The target is a PD-(D/E)XK nuclease superfamily protein from Pseudomonadota.

Target sequence: MVIGEVNIQTLLDEFVDEQAQLFRNDVSEQAISHLLAMKFASYFPVWDIDCEYSRKMEVVKRLIYAVSPTGEARERNVVPDIIIHRRMTNDNLLAVEIKKSTNQEHSFKDQAKLAAFREQLGYQHSLFIRFLTGVDDVGFVELDWK

The binder is a 75-residue minibinder, and its starting sequence serves as the first reference: QSRKEKFKEEMRRIHENFERYLAEGDVENLRKEYRYITNLIENVPNVAEHLAFFEEDELEALLDAVDRVKAKLAQ

In silico complex, binder last:
């Protein structure tokens, strides 16, 4: 799992080590996504990183709702937890979905979303992560890199 | 021209039209343009990803314009 000179496994190992106490405490998936987006930002300083739960994406949701209050646009409006792209070019780099081990939901919808971003929106890579949380020895249950 | 640039140009044109028609008091064209942005937003696949091409302050300005248009059309 490498993008240019960045080793994604190294990034993720550092992230888990830095946030180990939060992971032991089974912190919310939303909090993990936000913190992980910040970690990606430190490794990809010239890329644009958008997190589903960011202040900007809240403005995006408000704008969509302001012009389409029935919610029809929301059915087609599926964004991964994190995207890495360049706003001024066609460069779409990485789409990331995460789950916790304490969330037993299947990853089928996440994997379908990531495949759509690769195949339809030109994202070069995708990453699905199931973090091992709520235990003493935190880490990963699943890493699916494409 | 990339899909990002095409979408950004269209949304900026809509925003400019909102500001112009608001200043002119042109309610008929405000209504048409509001219908147009509604149809655009409802029919673009993954529209949130398209809107992520903008910076936050530009999105806030557009949202503010939309809110003013809605208030005008509700009169």
């Amino acid at each position: 799992m490498v993008i240019g000179e960045v080793n994604i496994q190294t990034l993720l190992d550092e992230f888990v080590d830095e946030q180990a106490q939060l992971f032991r405490n089974d912190v919310s998936e939303q909090a993990i996504s936000h913190l992980l987006a910040m970690k990606f930002a430190s490794y990809f300083p010239v890329w644009d990183i958008d997190c589903e739960y960011s202040r900007k994406m809240e403005v995006v949701k408000r704008l969509i709702y302001a012009v389409s209050p029935t919610g029809e646009a929301r059915e087609r409006n599926v964004v991964p937890d994190i995207i890495i792209h360049r706003r001024m070019t066609n460069d779409n780099l990485l789409a990331v979905e995460i789950k916790k081990s304490t969330n037993q939901e299947h990853s089928f919808k996440d994997q379908a979303k990531l495949a759509a971003f690769r195949e339809q929106l030109g994202y070069q890579h995708s990453l699905f992560i199931r973090f091992l949380t709520g235990v003493d020895d935190v880490g990963f249950v699943e890493l699916d890199w494409k | 021209q990339s899909r990002k640039e095409k979408f950004k140009e269209e949304m900026r044109r809509i925003h400019e039209n909102f500001e112009r028609y608001l200043a002119e008091g042109d309610v008929e064209n405000l209504r048409k343009e509001y219908r147009y942005i509604t149809n655009l937003i409802e029919n673009v696949p993954n529209v949130a990803e398209h809107l992520a091409f903008f910076e936050e302050d530009e999105l806030e300005a557009l949202l503010d314009a939309v809110d003013r248009v809605k208030a005008k059309l509700a009169q």

All structures here are computed, and the effect of each sequence change was inferred from how favorably a structure prediction model rated the interface; nothing was measured in a laboratory.

### Variant 1: Arg3, Arg13, Phe54 and Glu55

The variant with Arg3 to Glu, Arg13 to Ala, Phe54 to Met and Glu55 to Ala was built from the reference. Toward the target, it was predicted to be the weaker binder, so the reference stood. In helix 1, Arg3 had hydrogen-bonded to the backbone of target Leu121, and Glu3 made no steady contact. Phe54, in a loop, lost its backbone hydrogen bond to target Lys56. Ala55 removed a negative charge near target Asp48, but any relief did not offset the rest. Arg13 touched nothing before or after.

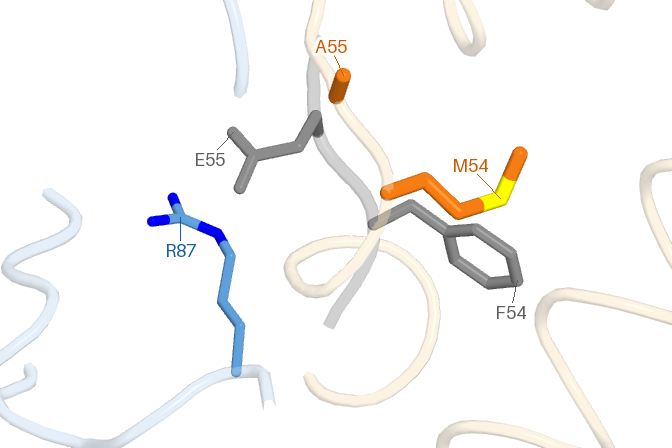
Phe54 to Met and Glu55 to Ala near target Arg87, with the old side chains in gray, the new ones in orange and the target's residues in blue. Only one of the repeated predictions is pictured each time, with dashes for its possible hydrogen bonds; the text follows the consensus of the predictions, so the two can differ.

### Variant 2: Lys4, Tyr34, Val47 and Ala48

Lys4 to Arg, Tyr34 to Phe, Val47 to Ile and Ala48 to Asp were combined next. The variant was flagged for a predicted loss of affinity, and the reference was kept. Arg4, in helix 1, still bonded to target Asn92 and the backbone of Thr89, but no longer to the backbone of Arg86. Phe34, in helix 2, lacked the hydroxyl and lost the hydrogen bond to the backbone of target Ala66. In helix 3, Ile47 still packed on target Ile64, while Asp48 placed a charge beside Val79, probably a poor match for a nonpolar surface.

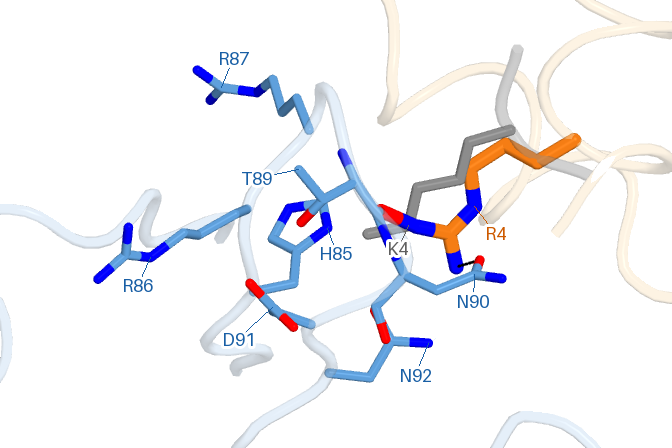
Lys4 to Arg, with target residues His85, Arg86, Arg87, Thr89, Asn90, Asp91 and Asn92.

### Variant 3: Asn46 and Glu49

Asn46 to Asp and Glu49 to Arg were made together. Scoring against the target placed this variant below the reference, a predicted weakening, and neither mutation was carried forward. Asp46, in the loop before helix 3, still packed on target Leu121. At the start of helix 3, Glu49 had packed on target Phe117 and Leu121 and hydrogen-bonded to Tyr123; Arg49 gave all that up for one hydrogen bond to Asn92. The longer, oppositely charged side chain probably could not keep the glutamate's place.

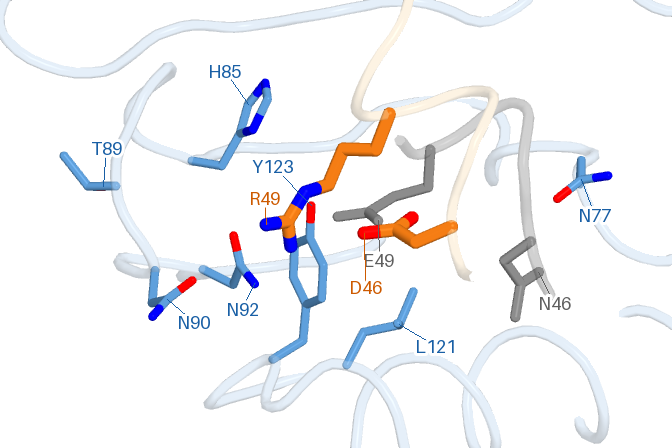
Asn46 to Asp and Glu49 to Arg, with target residues Asn77, His85, Thr89, Asn90, Asn92, Leu121 and Tyr123.

### Variant 4: Glu42 and Leu63

This variant carried Glu42 to Asp in helix 2 and Leu63 to Ile in helix 4. Its interface was predicted to be less stable, and the reference did not change. Asp42 kept its hydrogen bond to target Ser68 and its backbone hydrogen bond to Arg76, but no longer packed on Ser68, as might be expected of a shorter side chain. Ile63 still packed on target Arg62 and Leu63. Elsewhere, Ile41 lost its packing on Ile64, so the decline cannot be pinned on either mutation.

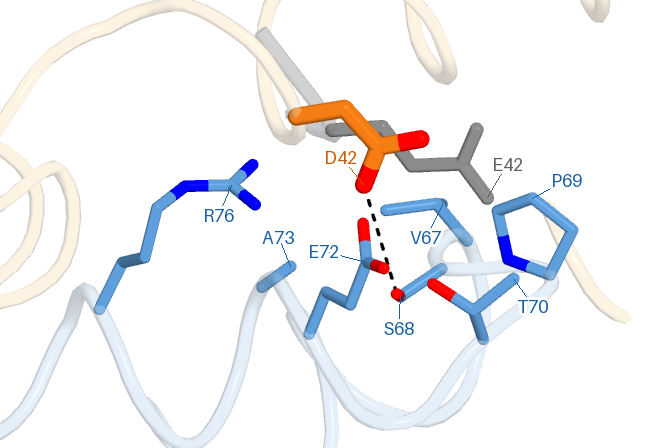
Glu42 to Asp, with target residues Val67, Ser68, Pro69, Thr70, Glu72, Ala73 and Arg76.

### Variant 5: Leu40 and Phe53

With Leu40 to Ile and Phe53 to Asp in place, the binder was predicted to grip the target about as tightly as the reference did, and the reference was retained. Leu40, in helix 2, faced no target residue in either form. Phe53, in helix 3, had packed on target His85; Asp53 instead packed on Arg87 and Met88 and hydrogen-bonded to the backbone of Met88. An acidic group beside Arg87 is a reasonable charge match, but Lys4 lost several contacts, which may have cancelled the gain.

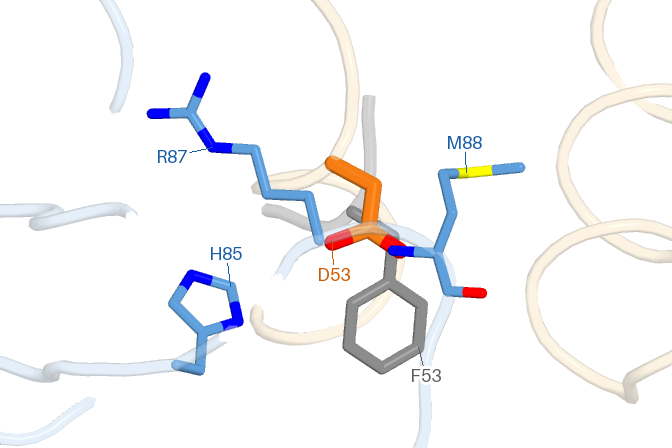
Phe53 to Asp, with target residues His85, Arg87 and Met88.

### Variant 6: Lys8 and Ala48

The variant with Lys8 to Tyr and Ala48 to Met was built from the same reference. Toward the target, it was predicted to be the stronger binder, and it became the new reference with both mutations. Ala48, in helix 3, had made only glancing contacts; Met48 packed on target Met57, Val60, Lys61, Ile64, Asn77 and Val79. A long nonpolar side chain plausibly fills this largely nonpolar patch better than alanine. Tyr8, in helix 1, made no steady contact, but the two mutations were not tested apart.

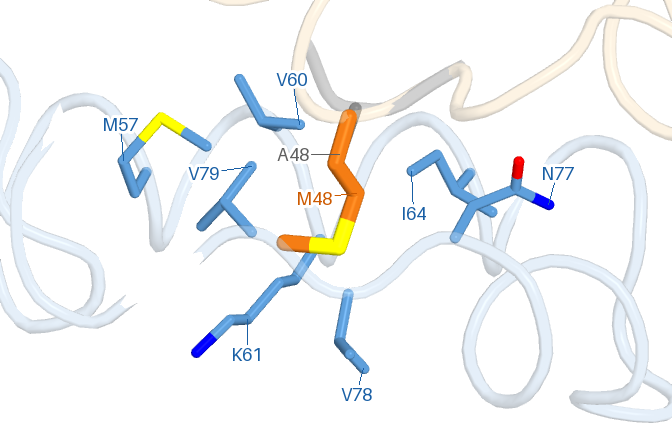
Ala48 to Met, with target residues Met57, Val60, Lys61, Ile64, Asn77, Val78 and Val79.

### Variant 7: Lys4, Pro45, Met48 and Glu60

Lys4 to His, Pro45 to Ser, Met48 to Leu and Glu60 to Val were added to the new reference. The flag was for a large predicted loss of affinity, and all four were dropped. His4 lost the hydrogen bonds that Lys4 had made to target His85 and Asn92. Leu48 packed only on Val60 and Val79, probably because it is shorter than methionine. Ser45, in the loop, touched little, and Val60, in helix 4, still packed on target Val59. Arg3 also lost its contacts with Leu121.

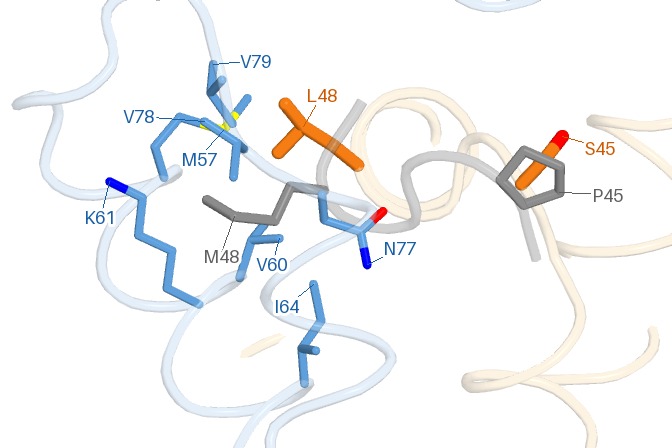
Pro45 to Ser and Met48 to Leu, with target residues Met57, Val60, Lys61, Ile64, Asn77, Val78 and Val79.

### Variant 8: Ala52, Glu55, Glu58 and Leu63

Ala52 to Met, Glu55 to Lys, Glu58 to Gln and Leu63 to Glu were tried together. Scoring placed the variant far below the reference in predicted binding, and the reference stayed. Met52, in helix 3, gained packing on target Asp50, Lys56 and Met57. Lys55 lost the salt bridge between Glu55 and target Arg87, as reversing the charge would suggest. Glu63 gained a salt bridge with Arg62 but no longer packed on Leu63. Residue 58 faced no target residue. The new contacts evidently did not compensate.

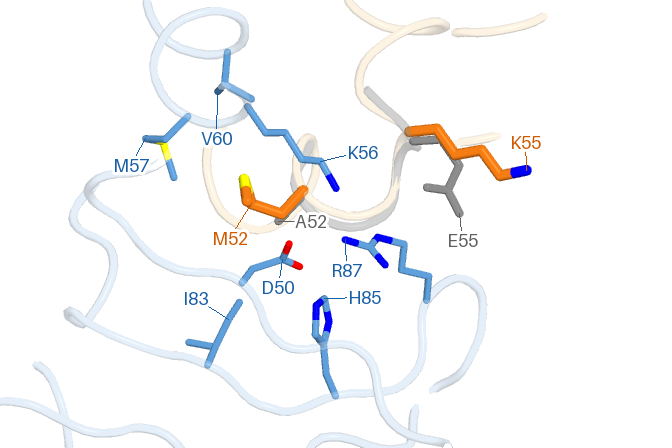
Ala52 to Met and Glu55 to Lys, with target residues Asp50, Lys56, Met57, Val60, Ile83, His85 and Arg87.

### Variant 9: Arg3, Ile37, Glu49 and Val66

This variant combined Arg3 to Lys, Ile37 to Val, Glu49 to Gln and Val66 to His. Its interface was predicted to be much less stable, and nothing was carried forward. Lys3 lost the hydrogen bond and packing at target Leu121. The smaller Val37, in helix 2, barely reached Val67. Gln49 kept the hydrogen bond to Tyr123 but not the packing on Phe117, Leu121 and Tyr123. His66, in helix 4, still packed on Val67. Several contacts thinned at once, and their shares cannot be separated.

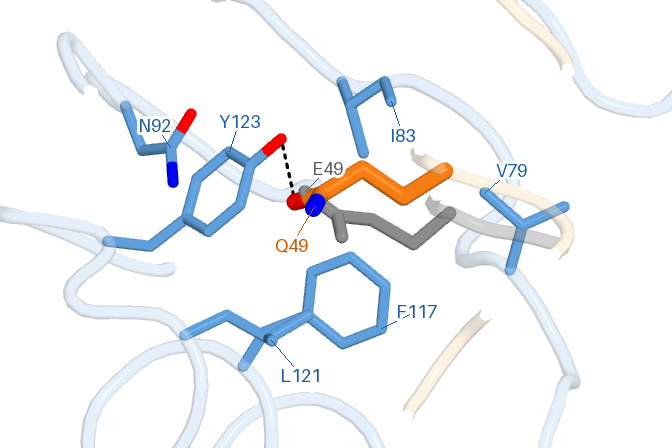
Glu49 to Gln, with target residues Val79, Ile83, Asn92, Phe117, Leu121 and Tyr123.

### Variant 10: Lys4, Asn46, Glu60 and Leu63

Once Lys4 to Met, Asn46 to Ser, Glu60 to Lys and Leu63 to Glu were made, the binder was predicted to grip the target far more loosely than the reference did, so the reference stood. Met4 cannot replace lysine's charge, and the hydrogen bonds to target His85 and Asn92 disappeared. Ser46 kept its backbone hydrogen bond to Asn77 but lost the one to the backbone of Val78, along with packing on Asn77 and Phe117. Lys60 still packed on Val59, and Glu63 again paired with Arg62.

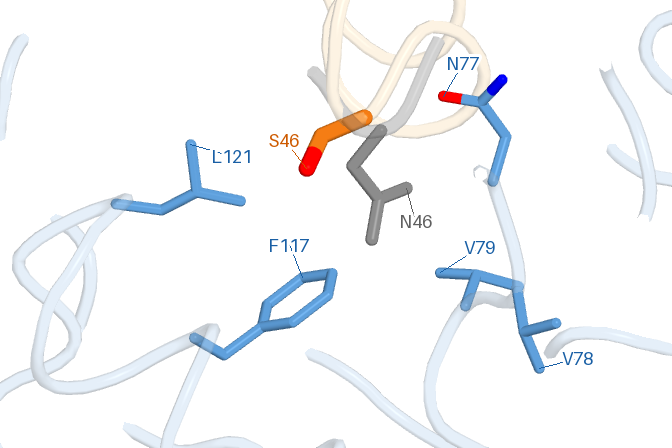
Asn46 to Ser, with target residues Asn77, Val78, Val79, Phe117 and Leu121.

### Variant 11: Pro45, Phe53, Glu55 and Val66

The variant with Pro45 to Tyr, Phe53 to Met, Glu55 to Arg and Val66 to Ile was built from the reference. Toward the target, it was predicted to be much the stronger binder, and it became the new reference with all four mutations. Tyr45 packed on target Gln120 and Leu121, where proline had made only light contact. Ile66 added packing on Leu63 to that on Val67, consistent with its larger nonpolar side chain. Met53 kept phenylalanine's contacts with Arg87 and Met88. Arg55 gave up a salt bridge with Arg87, so that change does not obviously explain the gain.

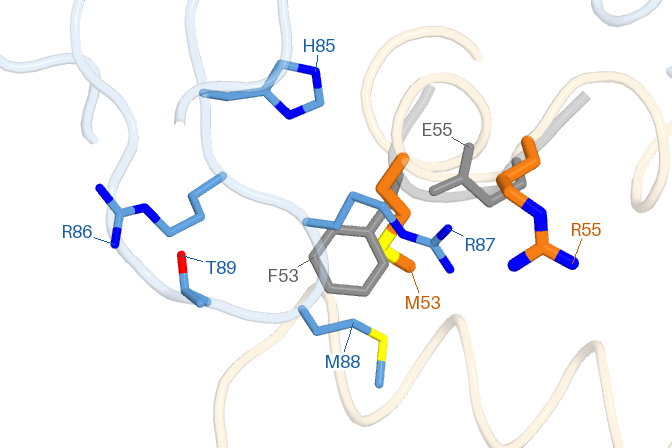
Phe53 to Met and Glu55 to Arg, with target residues His85, Arg86, Arg87, Met88 and Thr89.

### Variant 12: Glu5 and Glu56

Glu5 to Asp and Glu56 to Ala were introduced into the updated reference. The flag was for a predicted affinity loss, and the reference was kept. Asp5, in helix 1, barely met target Met88, on which Glu5 had packed. In helix 4, Ala56 still packed on Lys56 but, having no charge, lost the salt bridge with target Arg55. Glu60 formed a salt bridge with Arg55 instead, which apparently was not enough.

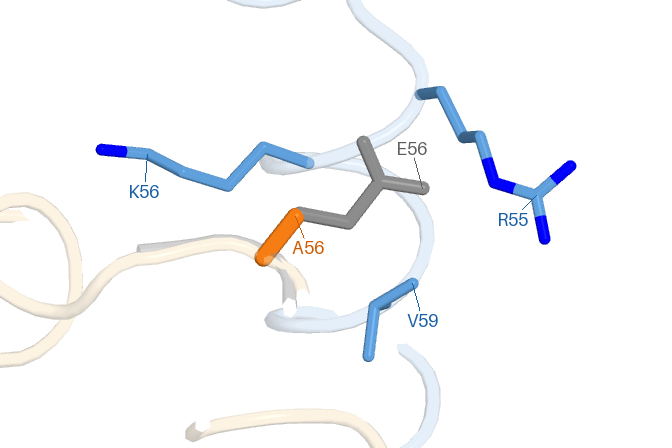
Glu56 to Ala, with target residues Arg55, Lys56 and Val59.

### Variant 13: Tyr8, Glu49, Arg55 and Leu63

Tyr8 to His, Glu49 to Asp, Arg55 to Gln and Leu63 to Gln were combined. Scoring placed the variant far below the reference in predicted binding, and it was set aside. The model did not settle on a reliable placement, so no new contacts can be described. In the reference, Tyr8 packed on target Met88, Glu49 on Phe117, Leu121 and Tyr123, and Leu63 on Arg62. Which replacement did the harm is unknown.

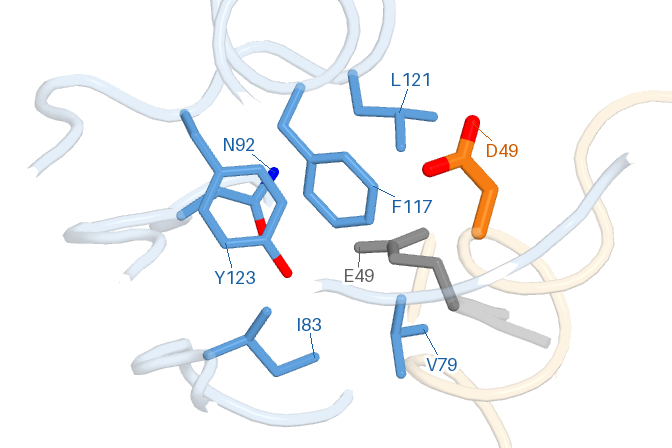
Glu49 to Asp, with the variant laid onto the earlier design's pose and target residues Val79, Ile83, Asn92, Phe117, Leu121 and Tyr123.

### Variant 14: Glu42, Arg55, Glu58 and Leu62

This variant carried Glu42 to Met, Arg55 to Lys, Glu58 to Gln and Leu62 to Phe. Its interface was predicted to be much less stable, and the reference did not change. Met42 packed on target Glu72 and Ala73 and kept the backbone hydrogen bond to Arg76, but lost the hydrogen bond to Ser68, a polar partner that methionine probably serves poorly. Phe62, in helix 4, still packed on Leu63. Lys55 made only faint contact, and residue 58 made none.

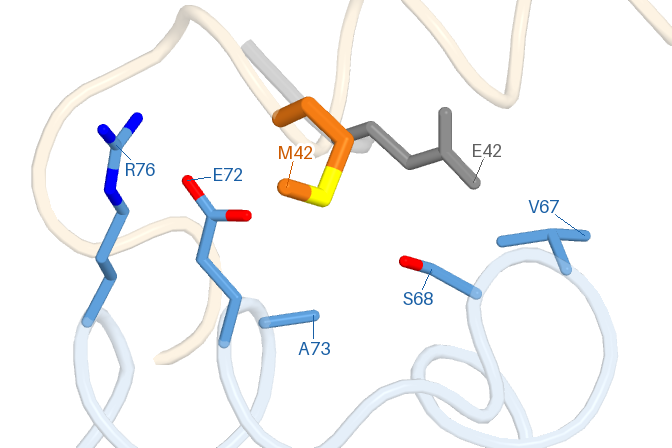
Glu42 to Met, with target residues Val67, Ser68, Glu72, Ala73 and Arg76.

### Variant 15: Leu59 and Glu60

With Leu59 to Gln and Glu60 to Leu, both in helix 4, the binder was predicted to grip the target more loosely than the reference did, and neither mutation was kept. Gln59 still packed on target Lys56 but lost Val60, plausibly because a polar side chain suits a valine less well. Leu60 packed on Val59 just as Glu60 had, so its contacts show neither gain nor loss.

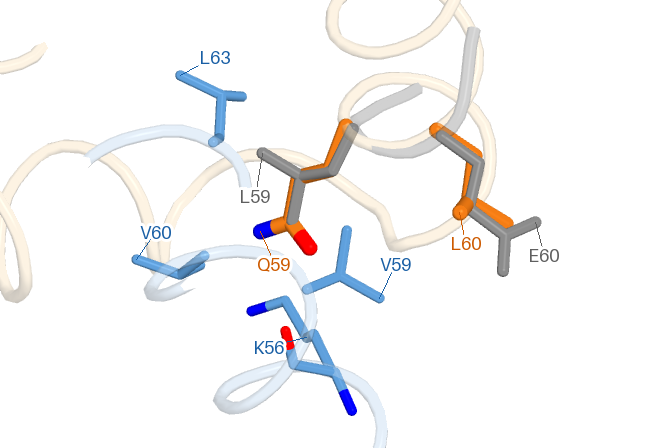
Leu59 to Gln and Glu60 to Leu, with target residues Lys56, Val59, Val60 and Leu63.

### Variant 16: Tyr34, Thr38, Ile41 and Glu42

The variant with Tyr34 to Leu, Thr38 to Phe, Ile41 to Met and Glu42 to Leu was built from the reference. Toward the target, it was predicted to be much the weaker binder, and the reference stayed. All four sites lie in helix 2, and no trustworthy placement emerged for the altered binder. In the reference, Ile41 packed on target Ile64 and Val67, while Glu42 bonded to Ser68 and Arg76. Leu42 cannot supply glutamate's charge, though the other three changes may matter as much.

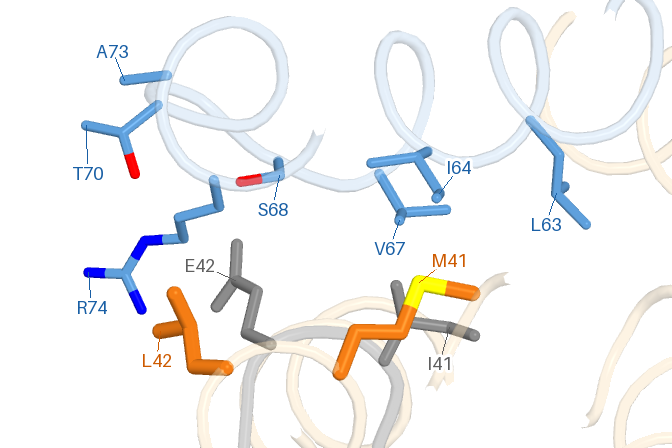
Ile41 to Met and Glu42 to Leu, with target residues Leu63, Ile64, Val67, Ser68, Thr70, Ala73 and Arg74.

### Variant 17: Ser2, Arg3, Glu56 and Leu59

Ser2 to Asn, Arg3 to Met, Glu56 to Asp and Leu59 to Ile were made together. The flag was for a large predicted loss of affinity, and none was carried forward. Asn2, near the chain's start, gained a hydrogen bond to the backbone of target Met88. Met3 lost every steady contact with Leu121. Asp56 kept its charge but lost the salt bridge with Arg55, perhaps because it is shorter. Ile59 packed on Val59, Val60 and Leu63, but no longer on Lys56.

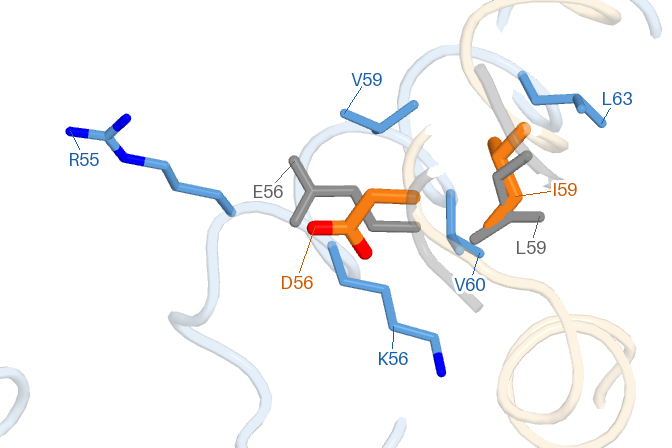
Glu56 to Asp and Leu59 to Ile, with target residues Arg55, Lys56, Val59, Val60 and Leu63.

### Variant 18: Tyr34, Glu42, Arg55 and Leu63

Tyr34 to Phe, Glu42 to Asp, Arg55 to Leu and Leu63 to Tyr were combined. Scoring placed the variant level with the reference in predicted binding, so the reference was retained. Phe34 packed on target Val67, Leu55 on Arg87, and the large, aromatic Tyr63 on Arg62, Leu63 and Ala66. Against these gains, Asp42 kept only the hydrogen bond to Ser68, and contacts by Arg3, Lys4 and Ile41 were lost. The two sides may have balanced.

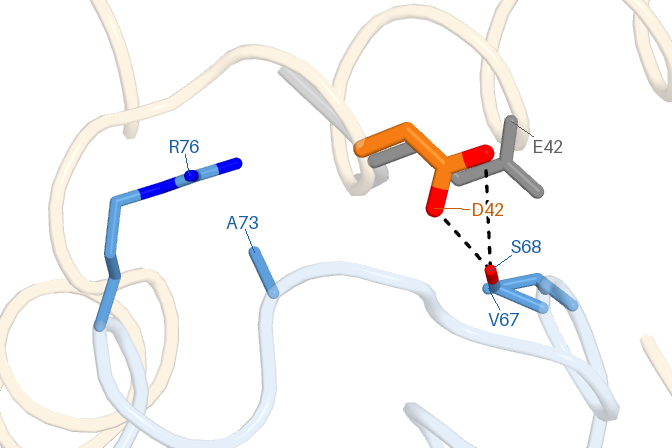
Glu42 to Asp, with target residues Val67, Ser68, Ala73 and Arg76.

### The best design

The best design overall was the eleventh variant, predicted to bind far better than the starting sequence. It carries Lys8 to Tyr, Pro45 to Tyr, Ala48 to Met, Phe53 to Met, Glu55 to Arg and Val66 to Ile: QSRKEKFYEEMRRIHENFERYLAEGDVENLRKEYRYITNLIENVYNVMEHLAMFREDELEALLDAIDRVKAKLAQ

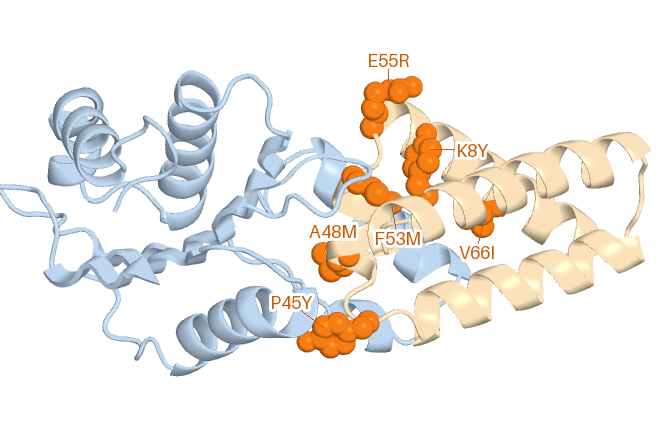
The whole final complex, with the target in pale blue, the binder in pale orange and the side chains that differ from the start as orange spheres.

### What this target wants from a binder

The predictions favor nonpolar side chains against the target's surface around Val60, Ile64 and Val67. Position 48 is the clearest case: methionine arrived with a gain, while aspartate and leucine appeared in weaker variants. Isoleucine at 66 and leucine at 59 fit the same pattern. Tyrosine at 45 suits the area around Gln120 and Leu121, though it was tested only alongside other changes.

Around this core, specific polar groups seem worth keeping: Arg3 at Leu121, Lys4 near His85 and Asn92, Glu49 at Tyr123, and Glu56 at Arg55. Every replacement tried at these four positions came in a variant predicted to be weaker, though always with other mutations. Glu42 also appears valuable beside Ser68; aspartate there was weaker once and level once, whereas methionine and leucine came with large predicted losses.

The predictions advise against putting a charge at position 48, trimming the side chain there, or trading the polar anchors for nonpolar residues. They also caution against counting contacts alone: glutamate at 63 gained a salt bridge with Arg62, yet both variants carrying it were predicted to be much weaker.